The target was a DUF6455 domain-containing protein from Rhodobacterales.

Target sequence: MGFFSKLDKHADLMGGMADRVGLDMAEKMVDESVANGYRAAIIRCATCREAGACAQWQAEHATAEHTPAYCRNAGWFEALVTK

Starting antibody Fv, with VH and VL each numbered sequentially: VH: EVQLVESGGGLVQPGGSLRLSCAASGFTFSNSFMNWVRQAPGKGLEWVGEIHTVDNSVTTHYAESVKGRFTISRDDSKNSLYLQMNSLKTEDTAVYYCARWAPGGIYDGGEFTTKDPWGQGTTVTVSS VL: DIVMTQTPLSLSVTPGQPASISCKSSQSDLDDEIDILVNWVLQKPGQSPQRLIYENSNRDSGVPDRFSGSGSGTDFTLKISRVEAEDVGVYYCMQMKGDYTFGQGTKLEIK

Structure prediction before any mutation:
Amino acid sequence: MGFFSKLDKHADLMGGMADRVGLDMAEKMVDESVANGYRAAIIRCATCREAGACAQWQAEHATAEHTPAYCRNAGWFEALVTK
Amino acid sequence: EVQLVESGGGLVQPGGSLRLSCAASGFTFSNSFMNWVRQAPGKGLEWVGEIHTVDNSVTTHYAESVKGRFTISRDDSKNSLYLQMNSLKTEDTAVYYCARWAPGGIYDGGEFTTKDPWGQGTTVTVSS
Amino acid sequence: DIVMTQTPLSLSVTPGQPASISCKSSQSDLDDEIDILVNWVLQKPGQSPQRLIYENSNRDSGVPDRFSGSGSGTDFTLKISRVEAEDVGVYYCMQMKGDYTFGQGTKLEIK
Repeated sequence: MGFFSKLDKHADLMGGMADRVGLDMAEKMVDESVANGYRAAIIRCATCREAGACAQWQAEHATAEHTPAYCRNAGWFEALVTK
Repeated sequence: EVQLVESGGGLVQPGGSLRLSCAASGFTFSNSFMNWVRQAPGKGLEWVGEIHTVDNSVTTHYAESVKGRFTISRDDSKNSLYLQMNSLKTEDTAVYYCARWAPGGIYDGGEFTTKDPWGQGTTVTVSS
Repeated sequence: DIVMTQTPLSLSVTPGQPASISCKSSQSDLDDEIDILVNWVLQKPGQSPQRLIYENSNRDSGVPDRFSGSGSGTDFTLKISRVEAEDVGVYYCMQMKGDYTFGQGTKLEIK
């Protein structure tokens, strides 16, 4: 499995979590400061030990006010939601 | 005010056991991402292990140097974190810190925070 | 396991002068070019550790702007633009990919 295969999986999980908490990442990424934080957000997901639990949680929750407690992107998403 | 206070350190012989406690206050302890870190005399910092909650169950991870001998647990009703240390070795002699590490931050009672507080430490000496 | 190597291990600085601390990660267990995120932690004499910089370059609240972090890939740097007496202590870099690992520490002293 190459680097892009790992990034694609975690980009999907990160995007799915953003959808659950009400963020349109395509729209937010128009802002250059958000785009600059995007790589760090994917790296947090790539180093996260809870990808399986994350995928399961997303399957069980179409929407949510907050991420699960273990989400390493909770802070980044919270900043985006409140802007 | 966020506080973490370790206790339970002391002198113990090699092969012995000791249980450390970390009392938390000033934040929502439930589901928090908690860690133990140690520092041998005159040495640097060494991560010991982590505990967090996934789907109402705790998940733990340990450094290889302590795996199988140390167990991290928590009691959310008492706002307490524990480190059970078994089969102690002289190289386990250190100051032990508990810390709340939230790499992406944590939502705490209507407020979000990225603060990573550390306790003051408790000293464990393993010596014959 | 990722090993974090700090240089220098000891640094003696005249007040008001700059200081620079390097942290380099190993590549012994290759993941295809996944960057790591590095925190910088200061332990002042007789105190518990405290974080200064998170995720390479972000200062924690209350950390003076004379502290800056930078780097990517395997090479990371903490800079202090003008060292003050209160900056003495041991600085650690820390990585969080997989198990968490610290560098050996850099002791900063006033000359």

All structures and binding effects described here came from computed models of the complex, and none was measured.

Binding with H to W at position 52 of VH was predicted to worsen sharply against the starting design, which served as the reference. In CDR-H2, the histidine had hydrogen-bonded to target E50 and rested against target Y70. The mutant could not be placed reliably on the target, so its contacts were unknown, but tryptophan's fused rings may have been too broad for the site.

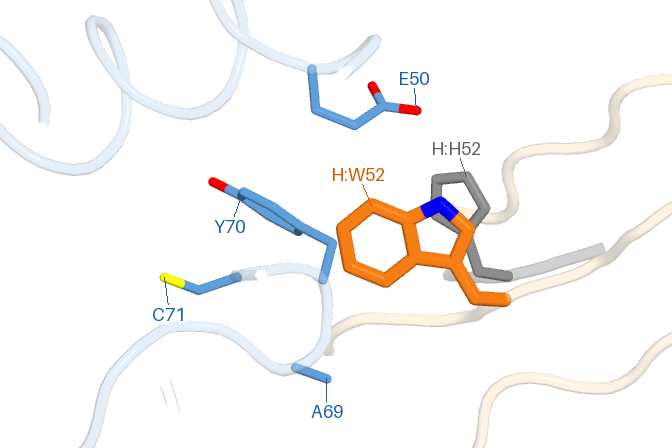
VH H to W at position 52, laid onto the reference pose near target E50, A69, Y70 and C71, with the old side chain gray, the new one orange and target residues blue. Dashes in these pictures mark polar contacts in a single prediction; the text counts only contacts that most of the models share.

The substitution I to V at position 34 of VL brought no real change in predicted binding. The isoleucine, in CDR-L1, had leaned on target F3 and K6, whereas valine met target A46. One small nonpolar contact may have made up for the others, and the reference was kept.

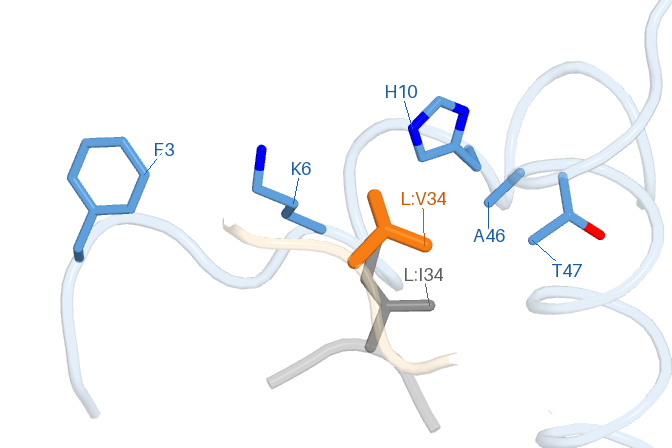
VL I to V at position 34, with target F3, K6, H10, A46 and T47.

For E to L at position 50 of VH, the model expected binding to hold. This CDR-H2 glutamate had formed a salt bridge with target R49, and leucine found no lasting partner. Elsewhere, VL E33 gained contact with target K6, and VL I34 with target H10. Either these offset the loss or the bridge contributed little. The reference retained its glutamate.

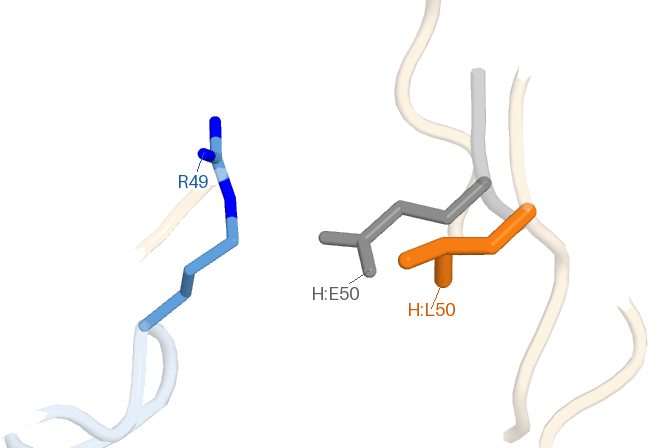
VH E to L at position 50, beside target R49.

With D to N at position 55 of VH, the modelled association seemed unchanged. The CDR-H2 aspartate had only grazed target A53, and its neutral counterpart made no consistent contact, suggesting that this charge mattered little. VL L37 picked up target R44, while framework residue VH H61 lost its hydrogen bond to target R49. The substitution was not carried forward.

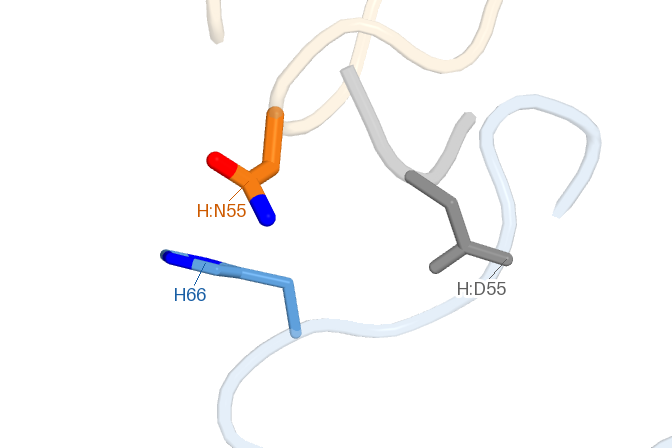
VH D to N at position 55 near target H66, with the old binder laid onto the new pose.

With G to R at position 104 of VH in place, predicted binding was far weaker than for the reference. This CDR-H3 glycine had lain just within reach of target R72, G75 and W76. No trustworthy pose emerged for the mutant, which was dropped. Arginine may have lacked room, repelled target R72 or disturbed a backbone shape that needed glycine.

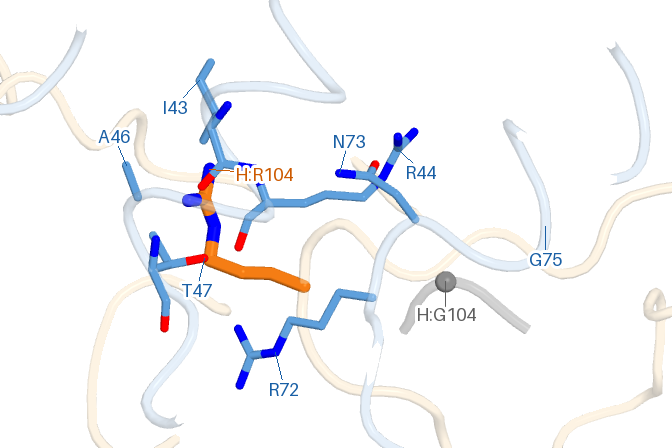
VH G to R at position 104, laid onto the reference pose among target residues including R44, R72 and G75.

Binding with Y to W at position 100 of VL was predicted to hold. The CDR-L3 tyrosine's hydrogen bond to target R72 disappeared, and tryptophan had no stable contact of its own. The pose shifted, however: VH W101 met target T47, VH P103 met target R44, and VH Y107 hydrogen-bonded to target N36. A similar outcome thus concealed a rearranged interface. The reference stayed as it was.

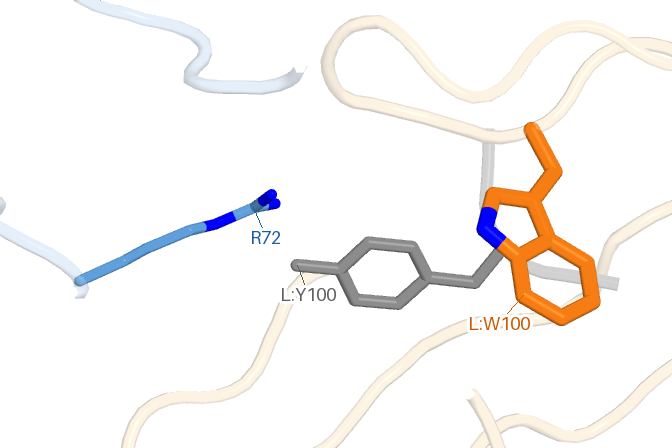
VL Y to W at position 100, beside target R72.

The mutant carrying D to E at position 35 of VL was a predicted improvement on the reference. In CDR-L1, aspartate had sat against target I43. Glutamate preserved that contact and added a salt bridge to target R39. Since the charge was the same, the likely advantage was the reach of an extra methylene group. This mutant became the reference.

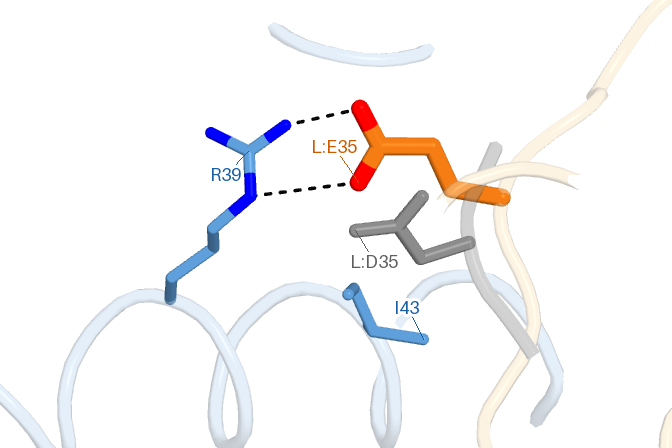
VL D to E at position 35, with target R39 and I43.

For E to D at position 33 of VL, the model expected binding to stay level. The glutamate, also in CDR-L1, had no regular partner, while the shorter aspartate settled against target F3. An acid has little to offer a nonpolar ring, which may be why the contact brought no benefit. It was not adopted.

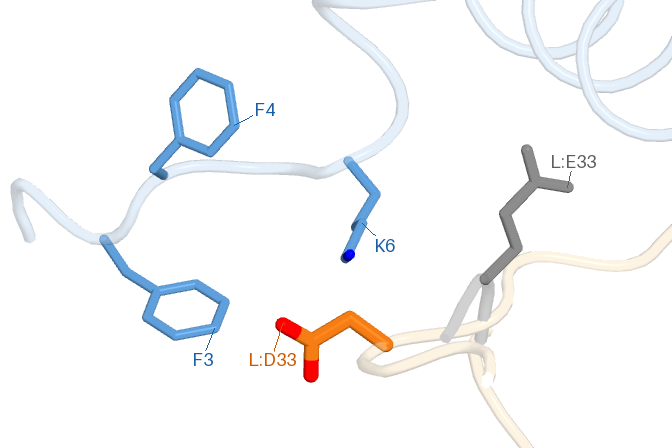
VL E to D at position 33 near target F3, F4 and K6, with the old binder laid onto the new pose.

With V to H at position 54 of VH, the computed association seemed to hold. This CDR-H2 valine had touched target E50 and Y70, and histidine kept only the latter. VH N31 also lost target A69, but VL L37 gained target R44, and VL G98 formed a hydrogen bond with target T47, backbone to backbone. These changes plausibly balanced, and valine stayed.

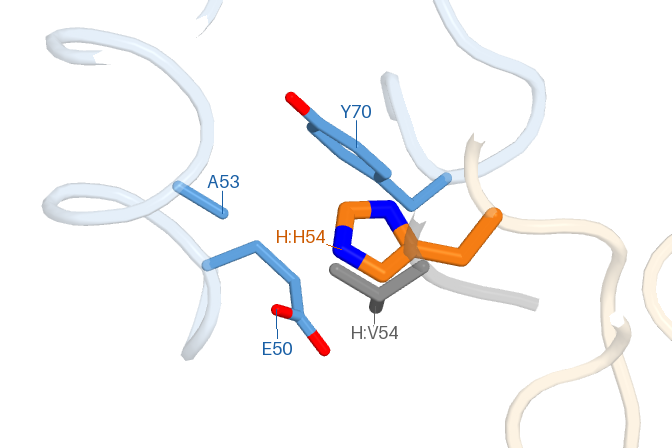
VH V to H at position 54, with target E50, A53 and Y70.

With G to R at position 105 of VH in place, modelled binding was weaker than for the reference. Both residues merely brushed target G75, so arginine added bulk and charge to CDR-H3 without finding a partner. VL I34 gained contact with target K6, but VH H52 lost its packing against target Y70, hinting at an indirect disturbance. Glycine was retained.

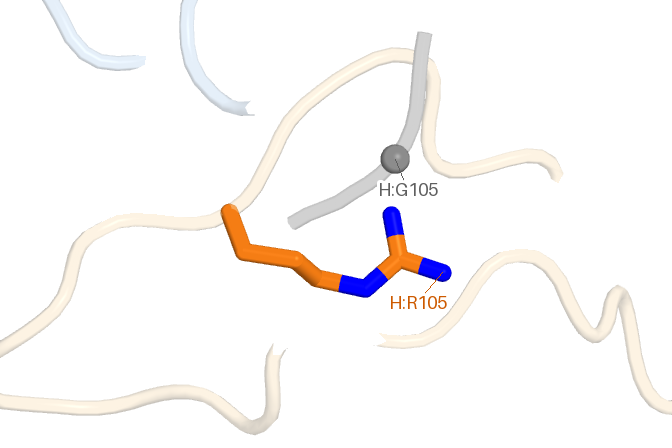
VH G to R at position 105, with the old binder laid onto the new pose and no target residue close enough to draw.

Binding with M to E at position 96 of VL was predicted to worsen. This CDR-L3 methionine had made a backbone hydrogen bond to target R72, whereas glutamate only skimmed target T47 and R72. VH H52 again came away from target Y70. An acid near an arginine might look attractive, but methionine may have been helping to position the backbone. The mutant was set aside.

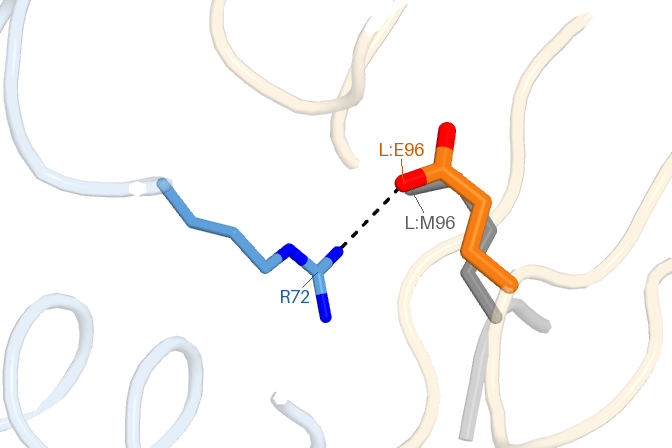
VL M to E at position 96, beside target R72.

The substitution P to D at position 103 of VH was a regression in computed binding. Like the CDR-H3 proline it replaced, aspartate lay against target R72, and it even added a salt bridge there. However, VL M96 lost its backbone hydrogen bond to that arginine, and VH N31 lost target A69. The bridge perhaps failed to repay those losses and the cost of stripping water from a charge. The reference was unchanged.

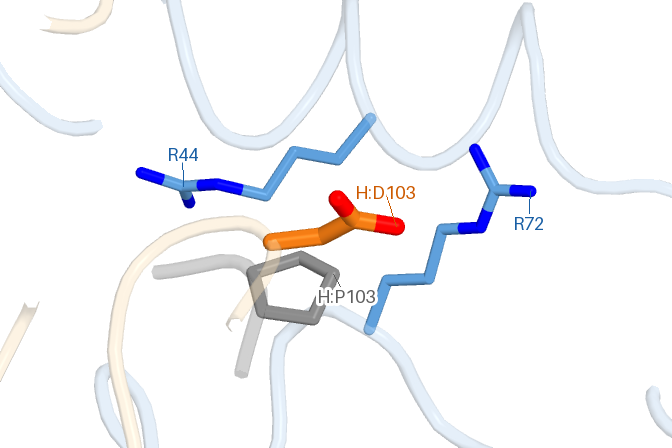
VH P to D at position 103, with target R44 and R72.

For P to F at position 103 of VH, the model expected binding to rise. Phenylalanine kept the contact with target R72, and VL K97 gained a backbone hydrogen bond to that residue, although VL G98 lost one to target R49. An aromatic face can support an arginine without competing for its hydrogen bonds, which could explain why it fared better than aspartate. This mutant became the reference.

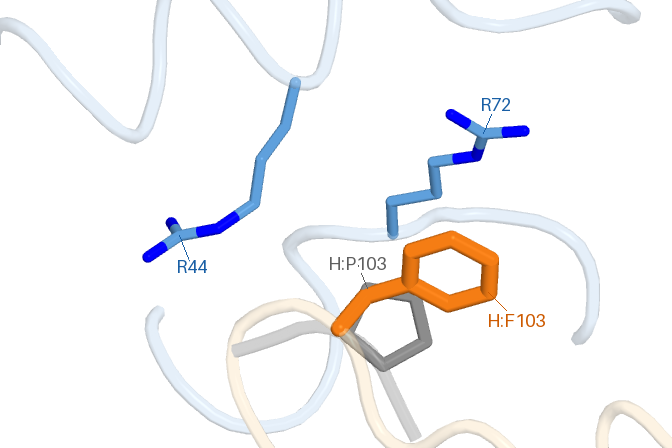
VH P to F at position 103, with target R44 and R72.

With H to Y at position 52 of VH, the predicted association seemed to improve. Tyrosine preserved the hydrogen bond to target E50 and the contact with target Y70, and also packed against target E50. VH E50, meanwhile, lost its packing against target R49. Given the earlier tryptophan result, a single ring with a polar tip probably filled the space better than either the smaller or the broader side chain. The substitution joined the reference.

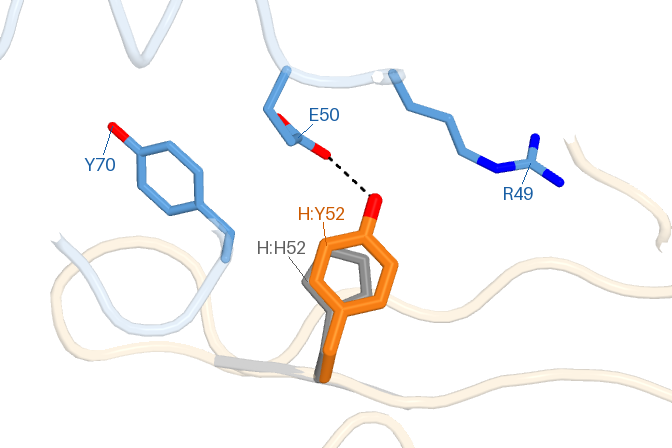
VH H to Y at position 52, with target R49, E50 and Y70.

With E to D at position 33 of VL placed in this updated background, predicted binding was about the same as for the reference. A faint contact with target K6 gave way to faint contacts with target M1 and F3. The position again appeared peripheral, and glutamate was kept.

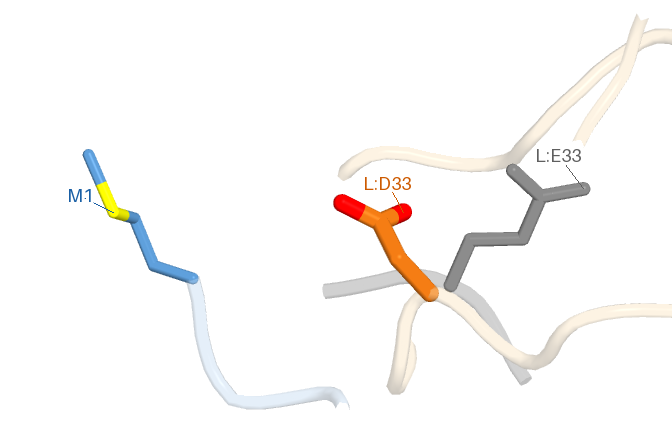
VL E to D at position 33, beside target M1.

Binding with I to L at position 106 of VH was expected to hold. Both isomers only grazed target G75 from CDR-H3, so moving the side chain's branch point apparently altered little that the target could sense. Isoleucine stayed.

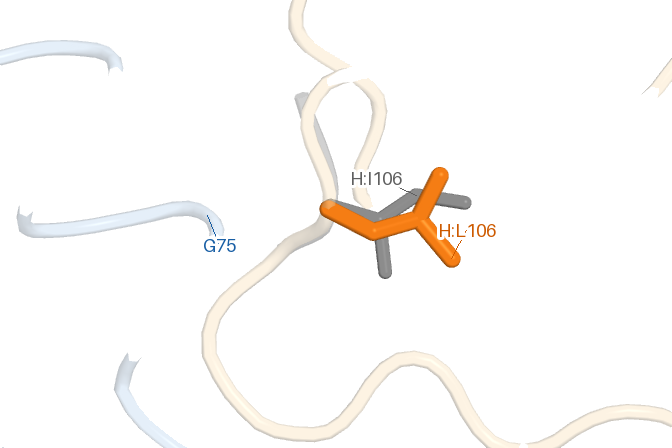
VH I to L at position 106, beside target G75.

The mutant with D to S at position 32 of VL showed essentially no change from the reference in modelled binding. Aspartate and serine alike made only glancing contact with target K6. The CDR-L1 acid had formed no salt bridge with that lysine, which probably made its charge dispensable. Serine was not carried forward.

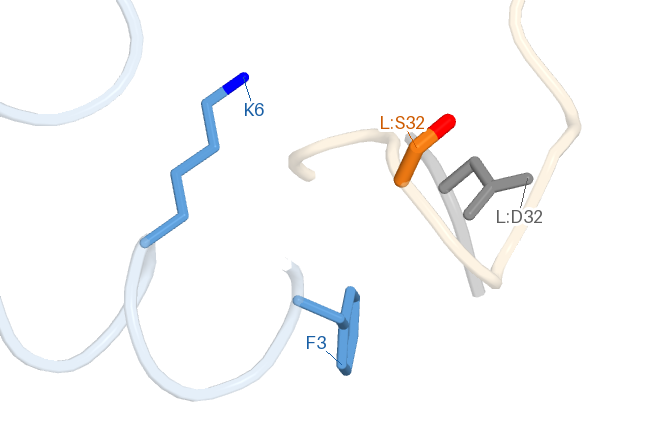
VL D to S at position 32, with target F3 and K6.

For E to D at position 55 of VL, the model expected binding to hold. The shorter acid maintained the CDR-L2 salt bridge with target R44, and a hydrogen bond appeared between the backbones of VH G104 and target R72. Either acid seemed long enough here, and the reference was retained.

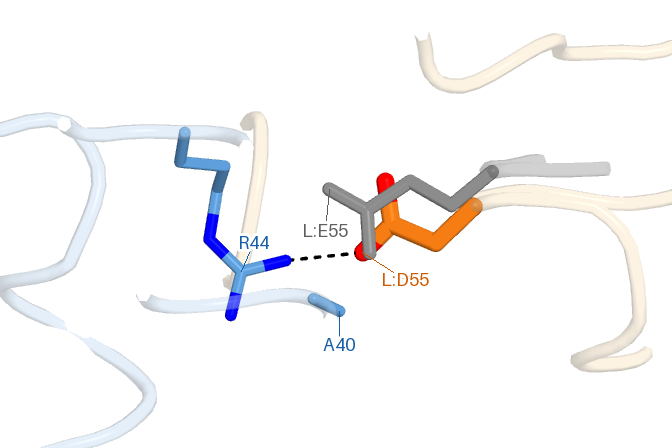
VL E to D at position 55, with target A40 and R44.

The best design in the series combined D to E at position 35 of VL, P to F at position 103 of VH and H to Y at position 52 of VH. Its predicted binding ranked far above that of the start, although confidence in its modelled interface was only moderate.

Final sequence: VH: EVQLVESGGGLVQPGGSLRLSCAASGFTFSNSFMNWVRQAPGKGLEWVGEIYTVDNSVTTHYAESVKGRFTISRDDSKNSLYLQMNSLKTEDTAVYYCARWAFGGIYDGGEFTTKDPWGQGTTVTVSS VL: DIVMTQTPLSLSVTPGQPASISCKSSQSDLDDEIEILVNWVLQKPGQSPQRLIYENSNRDSGVPDRFSGSGSGTDFTLKISRVEAEDVGVYYCMQMKGDYTFGQGTKLEIK

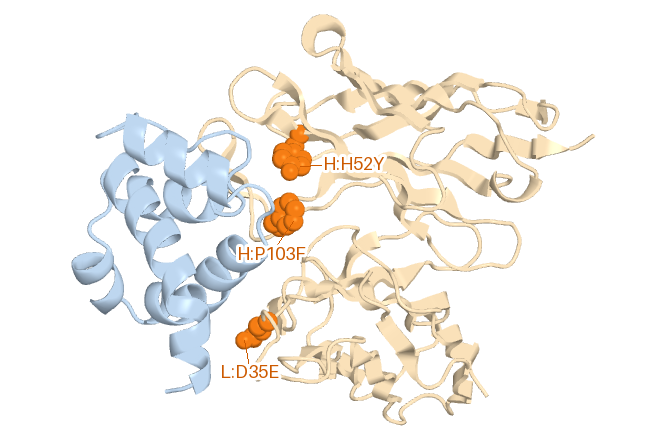
The whole final complex, with the target pale blue, the binder pale orange and the side chains that differ from the start as orange spheres.

The predictions favored a binder that treated the target's arginines individually. Target R39 was best served by the longer acid, glutamate, at VL 35, while target R44 accepted either acid at VL 55. Target R49 was met by VH E50, VH H61 and VL D99, though the VH acid could be replaced by leucine without evident cost. Around target R72, the preference was for aromatic packing from VH F103, accompanied by VH F33, backbone hydrogen bonds from VL M96 and K97, and a hydrogen bond from VL Y100.

Beyond the arginines, the models favored tyrosine at VH 52, which combined packing and hydrogen bonding at the patch formed by target E50 and Y70. VL L37 lay against target I43, and VH Y107 and F112 covered the target helix bearing G75, E78, A79 and T82, though no mutant tested those binder positions. The substitutions tried at VL 32 to 34 and at VH 54, 55 and 106 made little difference.

The predictions argued against tryptophan at VH 52, arginine in place of the glycines at VH 104 and 105, and acids at VH 103 or VL 96. An opposite charge nearby was not sufficient reason to add an acid: the favored substitutions kept a residue's existing contacts while extending its reach or its packing surface.